The target is a DUF6265 domain-containing protein from Sphingomonadales bacteria, and the sequence used here may be a single domain of it. The binding site lies mostly on beta strands, with some neighboring loops, and mixes hydrophobic, polar and charged side chains.

Target sequence: MTHPAPAQTVEGLGWLAGDWAELRGELLTEESWMPPRGGMLIGMNRAGTAERVAMFEFMRIAAGEGGRLALHVQPRGAPASAFPATAFTQNSITFENAAHDYPQRIRYWREGEVLMAEISLADGSKPFRWRFERKR

The binder is a nanobody (VHH) of 119 residues, starting from this sequence: QVQLVESGGGLVQPGGSLRLSCAASGFTVSDFIMYWVRQAPGKGPEWLSHMGFTGIPIKYTDSVKGRFTISRDNAKNTLYLQMNSLKPDDTAVYYCVAQDVSDYFAVYWGQGTQVTVSS

Co-folded model of the target and the binder:
Amino acid sequence: MTHPAPAQTVEGLGWLAGDWAELRGELLTEESWMPPRGGMLIGMNRAGTAERVAMFEFMRIAAGEGGRLALHVQPRGAPASAFPATAFTQNSITFENAAHDYPQRIRYWREGEVLMAEISLADGSKPFRWRFERKR
Amino acid sequence: QVQLVESGGGLVQPGGSLRLSCAASGFTVSDFIMYWVRQAPGKGPEWLSHMGFTGIPIKYTDSVKGRFTISRDNAKNTLYLQMNSLKPDDTAVYYCVAQDVSDYFAVYWGQGTQVTVSS
Repeated sequence: MTHPAPAQTVEGLGWLAGDWAELRGELLTEESWMPPRGGMLIGMNRAGTAERVAMFEFMRIAAGEGGRLALHVQPRGAPASAFPATAFTQNSITFENAAHDYPQRIRYWREGEVLMAEISLADGSKPFRWRFERKR
Repeated sequence: QVQLVESGGGLVQPGGSLRLSCAASGFTVSDFIMYWVRQAPGKGPEWLSHMGFTGIPIKYTDSVKGRFTISRDNAKNTLYLQMNSLKPDDTAVYYCVAQDVSDYFAVYWGQGTQVTVSS
């Protein structure tokens, strides 16, 4: 009798790790995630032009007190907003916080070598996506 | 205070043309990345094209290349979508979307304007 390990651990999120970028005109968005270790993924995001940083953000994914994974985001180092995980597969994860005005849902998934990120309302309306390619 | 109001939608025959407008307030359109997005009934959103700080149109999706043109009038603080050679498959609600690059979550959607292409 065997059961697979629970899918809701950081060790199942190795597919998120890496150094990623999306170029959209002159706007470069960079997102980096360290590989899972010690029950946590640590990440960061930076967006701007070649001349100026417009935004940066620190992030972590870890299990909370109930063992449920959550994404914690700190725009410009502000106190964290938490988005508990609500769904995942071998190469996707969805985080939600219905009390947040926008976004209420944050999704990451892989499409081959591409890392997709999407924010939206909880029902998936008003989406906005990033299509990240691995940095060389 | 950021507001986006789309207009110019309506019923049009195949082969016809429409020009959509997106009047912006609470920000300057040239400071944000501006997008046109459409959503047909029962389908996911389709991102048609966008315009960054320079005002040069970027990345028309294949389904509209050569038929649709994004443009901007800074004096009127308005984004436009000129749609030519319309097809029934272009039937959708069309949205203007603005991204404030100084805030990762600062993405604003308009209410949308309906375009129906039918004979």

All structures and binding effects described here are computed, and none is measured. Residues are numbered sequentially along each chain, without an antibody numbering scheme.

In the starting model, the binder's CDR3 loop makes much of the contact, reaching target residues that include Met55, Ile119 and Trp130. CDR1 and CDR2 meet the target around Arg24, while the binder's framework residues Pro45, Trp47 and Trp109 lie along the target's Lys126 to Phe128. Each design below is made from, and compared with, the baseline, meaning the best design up to that point.

What does S102V, in CDR3, do to binding? It is predicted to impair it. The binder's Ser102 makes a backbone hydrogen bond to the target's Arg76, and with valine there the binder cannot be placed on the target reliably. Valine could in principle make the same backbone bond, so its bulkier, nonpolar side chain may be the trouble, but there are no new contacts to confirm this. The starting design remains the baseline.

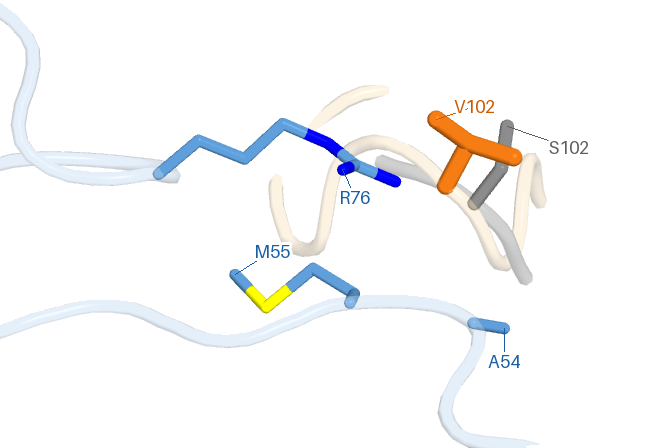
S102V is shown with the old side chain in gray, the new one in orange, and the target's Ala54, Met55 and Arg76 in blue. In every panel, a dashed line is a polar contact in that particular model; a bond that most other predictions lack is treated as absent in the text.

If F53I and S102N were made together, would binding suffer? Yes, predicted binding would suffer badly. In the baseline, the binder's Phe53 in CDR2 only grazes the target's Thr49, and Ser102 has its backbone bond to the target's Arg76. The edited binder has no dependable modelled position, so contacts cannot explain the loss, and neither edit can be blamed alone. Both are dropped.

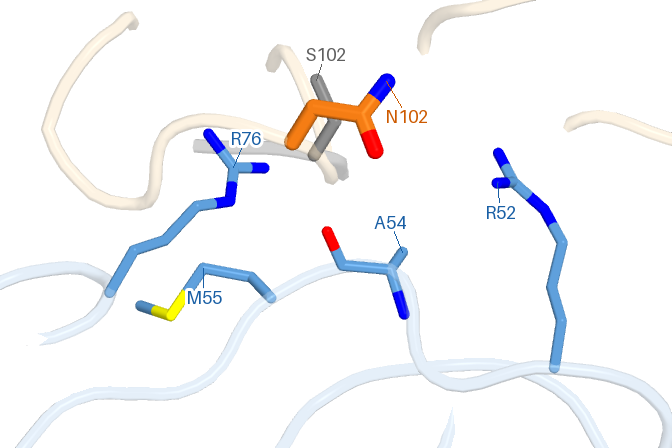
S102N is shown beside the target's Arg52, Ala54, Met55 and Arg76.

Would Y104M, in CDR3, help or hurt the interaction? It is predicted to help greatly. The binder's Tyr104 hydrogen-bonds to the target's Glu31 and rests against its Asn45, Met55 and Trp130. Methionine keeps only the contacts with Met55 and Trp130, so the gain does not come from any new partner. A plausible inference is that a slender, flexible chain fits this spot more comfortably than a rigid ring, by enough to outweigh a lost hydrogen bond. This design becomes the baseline.

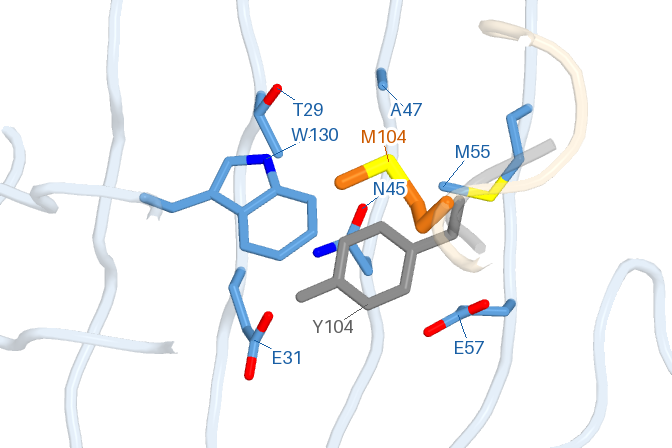
Y104M is shown among target residues including Glu31, Asn45, Met55, Glu57 and Trp130.

How does V101Q affect binding? It severely impairs predicted binding. The binder's Val101, in CDR3, sits against the target's Leu27 and Ala54, a small hydrophobic patch well matched to a compact nonpolar side chain. With glutamine, no trustworthy arrangement of the complex emerges. A longer, polar side chain probably suits the patch poorly, though that inference rests on the old contacts alone. Val101 stays.

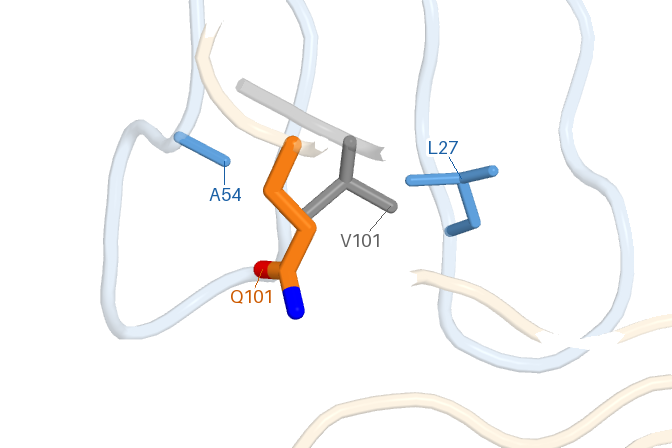
V101Q is shown next to the target's Leu27 and Ala54.

If T54S and A106G were both made, would binding suffer? No, it is actually predicted to improve a great deal. Binder position 54, in CDR2, only brushes the target's Glu26 as either threonine or serine. Binder position 106, in CDR3, has no lasting contact with the target as either alanine or glycine. The contacts do not explain the gain, and this comparison alone cannot divide the credit. Both edits join Met104 in the baseline.

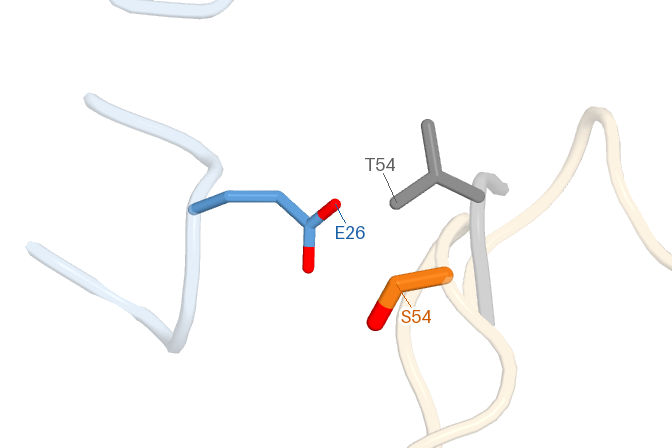
T54S is shown near the target's Glu26.

Would Y35H together with S102T help or hurt? Neither, really, as predicted binding stays about the same. The binder's Tyr35, in CDR1, lies against the target's Arg24 and Phe128 and hydrogen-bonds to that arginine. Histidine keeps both neighbors but loses the bond. At binder position 102, threonine skims the target's Ala54, Met55 and Arg76, just as serine does in this baseline.

Elsewhere, the binder's Phe53 and Ser54 gain hydrogen bonds to the target's Glu26, while the binder's Ile58 loses touch with the target's Gly25. These gains and losses may cancel. Neither edit is carried forward.

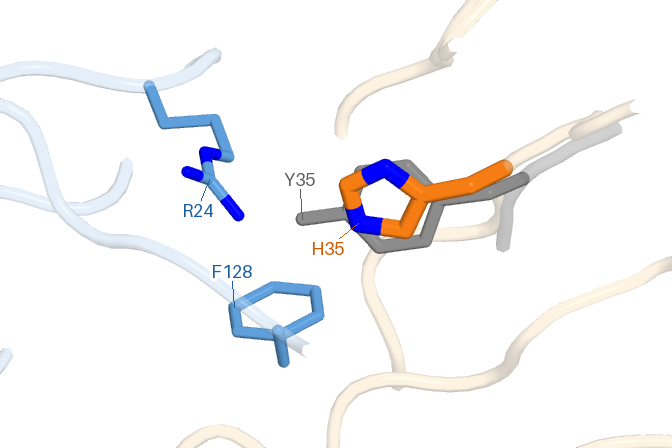
Y35H is shown with the target's Arg24 and Phe128.

What does S54T, which restores the original CDR2 residue, do to binding? It leaves predicted binding essentially unchanged. Either side chain makes only glancing contact with the target's Glu26, and a new hydrogen bond from the binder's Gln99 to the target's Arg24 brings no clear benefit. The baseline keeps Ser54.

Because this design retains Gly106, it points to A106G as the source of the earlier large gain. Glycine allows backbone shapes that alanine disfavors and may let CDR3 settle more easily, so a residue can matter without steadily touching the target.

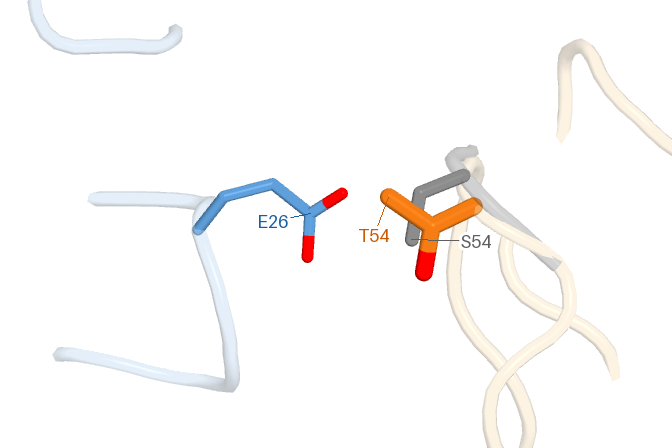
S54T is shown alongside the target's Glu26.

If F105V were made, would binding suffer? Yes, the predicted loss is large. In the baseline, the binder's Phe105 in CDR3 nestles into a hydrophobic pocket formed by the target's Val73, Phe83, Pro103, Ile106 and Ile119. Valine reaches only Pro103 and Ile119. It is nonpolar too, but apparently too short to fill the space, and a regained backbone hydrogen bond from the binder's Ser102 to the target's Arg76 does not compensate. Phe105 stays.

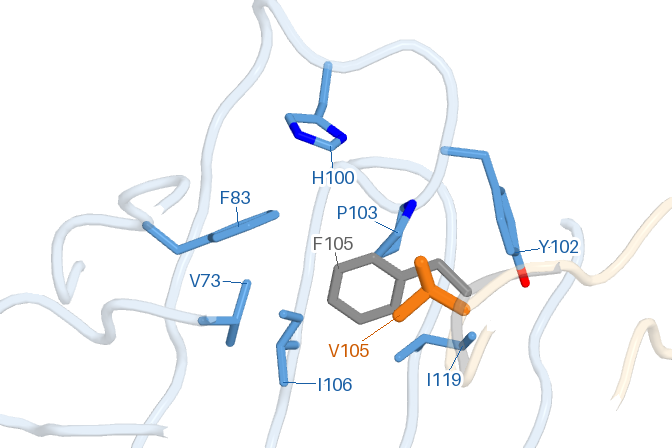
F105V is shown among target residues including Val73, Phe83, Pro103, Ile106 and Ile119.

Would S102F help or hurt the interaction? It is predicted to hurt. The binder's Ser102 lightly touches the target's Ala54, Met55 and Arg76, whereas phenylalanine presses against Ala54 alone. That firmer contact does not explain the decline. Taken with the valine result, it suggests that this part of CDR3 is better served by a small polar residue than by a larger hydrophobic one. The baseline is unchanged.

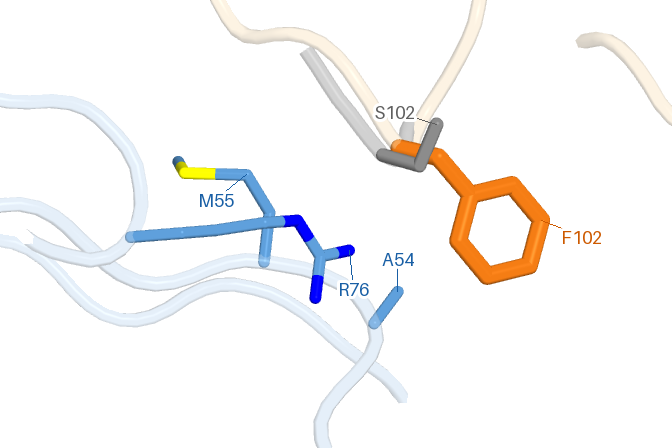
S102F is shown beside the target's Ala54, Met55 and Arg76.

What does M104R do to binding? It enhances predicted binding. In the baseline, the binder's Met104 lies against the target's Asn45, Met55, Glu57 and Trp130. Arginine stays against Glu57 and Trp130, forms salt bridges with the target's Glu31 and Glu57, and hydrogen-bonds to the target's Tyr108. It likely succeeds because it keeps a flexible, unbranched stem like methionine's while adding a positive tip that complements the acidic residues. Arg104 enters the baseline alongside Ser54 and Gly106.

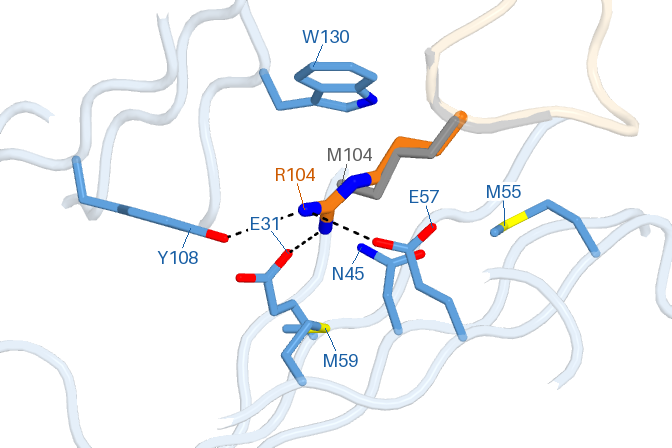
M104R is shown among target residues including Glu31, Glu57, Tyr108 and Trp130.

If Y35W and R104I were combined, would binding suffer? Yes, it is expected to suffer greatly. Tryptophan at binder position 35 still meets the target's Arg24 and Phe128 but lacks tyrosine's hydrogen bond to Arg24. Isoleucine at binder position 104 contacts the target's Met55, Glu57 and Trp130, but gives up the salt bridges and the bond to the target's Tyr108. The binder's Phe53 gains contact with the target's Glu26. The lost polar interactions are a likely cause, though each edit's share is unknown. Neither is kept.

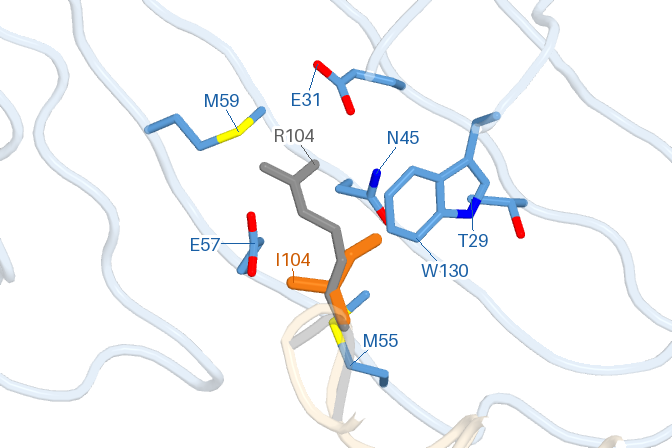
R104I is shown among target residues including Glu31, Met55, Glu57 and Trp130.

Would Q99R, in CDR3, help or hurt? It would hurt, according to the prediction. Glutamine and arginine both rest on the target's Phe128, so the differences appear elsewhere. The binder's Tyr35 loses its close packing with the target's Arg24, and the binder's Arg104 loses contact with the target's Trp130, although Phe53 in CDR2 now meets the target's Glu26. A longer, positive side chain near the target's Arg24 may unsettle its neighbors. Gln99 stays.

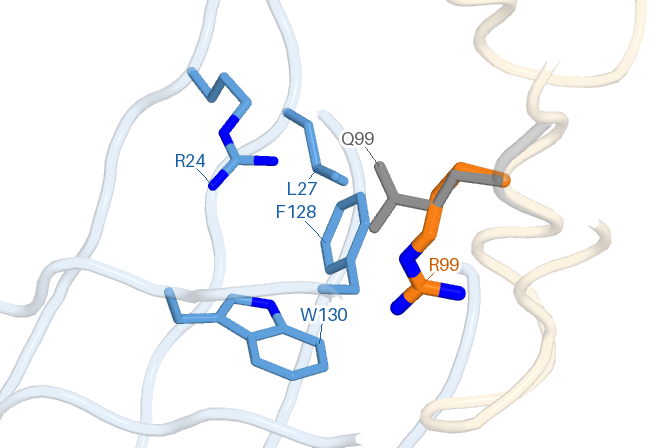
Q99R is shown with the target's Arg24, Leu27, Phe128 and Trp130.

What do S102L and F105Y together do to binding? They are predicted to impair it. Where serine makes only light contact, the binder's Leu102 leans on the target's Ala54 and forms a backbone hydrogen bond to its Arg76. The binder's Tyr105 keeps phenylalanine's contacts with the target's Val73, Pro103, Ile106 and Ile119, adds Pro75 and Glu57, and hydrogen-bonds to Glu57.

These added contacts do not account for a loss. Burying a hydroxyl in a mostly nonpolar pocket may be costly, or leucine may be as unwelcome as valine and phenylalanine at binder position 102, but the effects cannot be separated. Both edits are dropped.

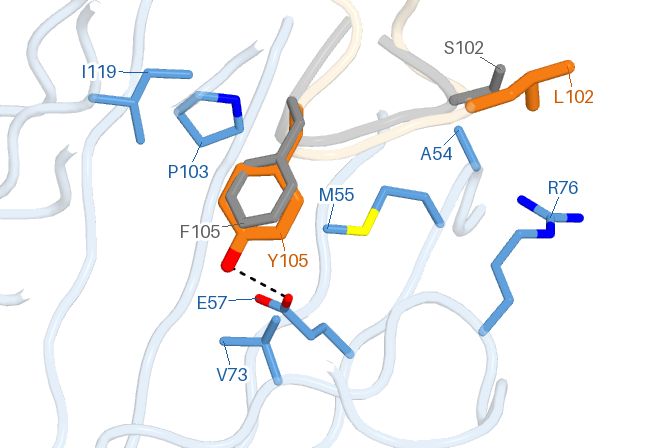
F105Y and S102L are shown with target residues including Ala54, Glu57, Val73, Arg76, Pro103 and Ile119.

If Y35R and D103S were made, would binding suffer? Yes, predicted binding would fall sharply. The binder's Arg35 still lies against the target's Arg24 and Phe128, but it replaces a hydrogen bond to Arg24 with a nearby like charge. Binder position 103, in CDR3, hardly reaches the target's Met55 as either aspartate or serine. New contacts from the binder's Phe53 and Val101 to the target's Glu26 and Ala54, respectively, do not rescue the design. Repulsion is a plausible cause, though D103S may also contribute. The baseline stands.

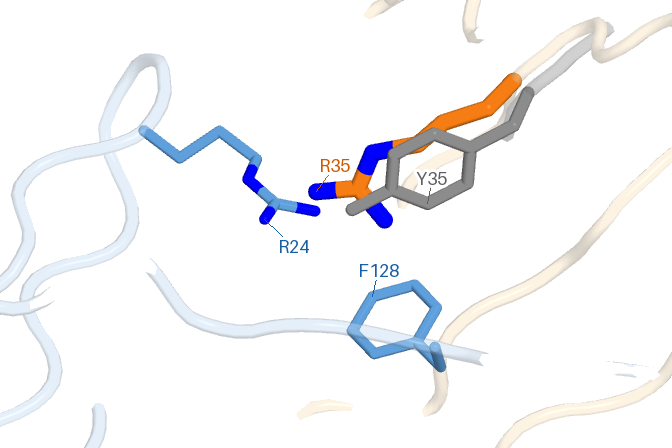
Y35R is shown next to the target's Arg24 and Phe128.

Would I33L, in CDR1, help or hurt the interaction? Neither, really, since predicted binding holds about steady. The binder's Ile33 sits against the target's Leu27, and leucine keeps that contact while also reaching the target's Arg24. Being alike in size and hydrophobicity, the two side chains seem to do the same job. The baseline keeps Ile33.

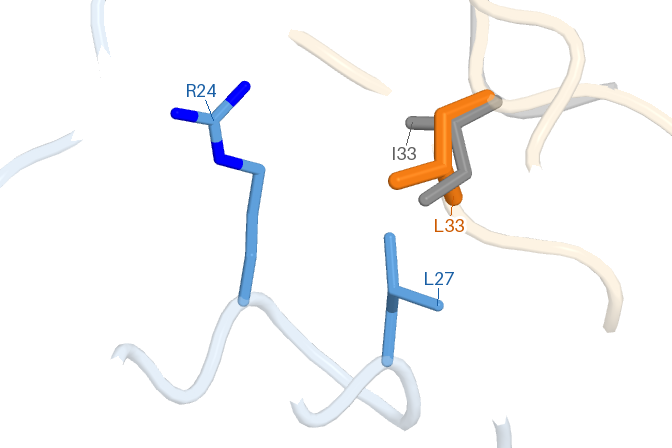
I33L is shown beside the target's Arg24 and Leu27.

The best design overall is the one produced by M104R, which differs from the start by T54S, Y104R and A106G. It is predicted to bind far better than the starting nanobody, and its interface is modelled with confidence.

Final sequence: QVQLVESGGGLVQPGGSLRLSCAASGFTVSDFIMYWVRQAPGKGPEWLSHMGFSGIPIKYTDSVKGRFTISRDNAKNTLYLQMNSLKPDDTAVYYCVAQDVSDRFGVYWGQGTQVTVSS

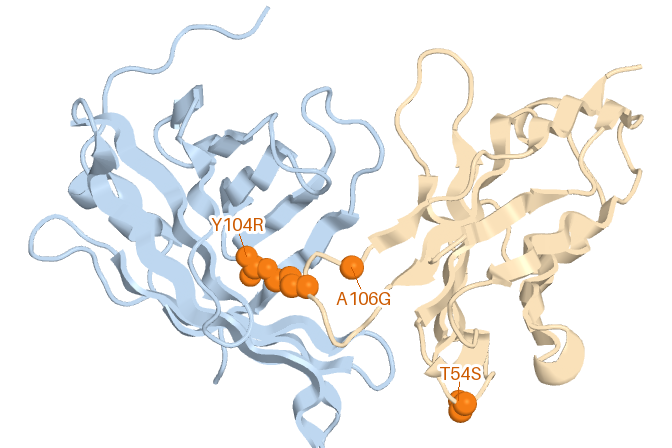
The whole final complex is shown with the target in pale blue, the binder in pale orange, and the side chains that differ from the start as orange spheres.

Against this target, the predictions favor a CDR3 with two neighboring anchors of different chemistry. Binder position 104 does best with a long, flexible, positive side chain, arginine, which pairs with the target's Glu31 and Glu57 and reaches its Tyr108 and Trp130. Binder position 105 calls for a large nonpolar ring, phenylalanine, in the pocket lined by the target's Val73, Pro103, Ile106 and Ile119. In the same loop, the predictions favor a compact hydrophobic residue at 101 facing the target's Leu27, a small polar residue such as serine at 102, and glycine at 106, probably for its backbone freedom.

Around the target's Arg24 and Lys126 to Phe128, the modelled interface rests on the binder's Tyr35 and Gln99, supported by its unedited Pro45, Trp47, His50, Val107 and Trp109. Uncharged side chains able to hydrogen-bond appear to suit binder positions 35 and 99, while positions 33 and 54 tolerate conservative swaps. The predictions argue against shrinking the binder's Phe105, putting a long polar residue at 101, adding hydrophobic bulk at 102 and, more tentatively, bringing positive charge near the target's Arg24. They favor side chains that match the local shape and charge over ones that simply add contacts.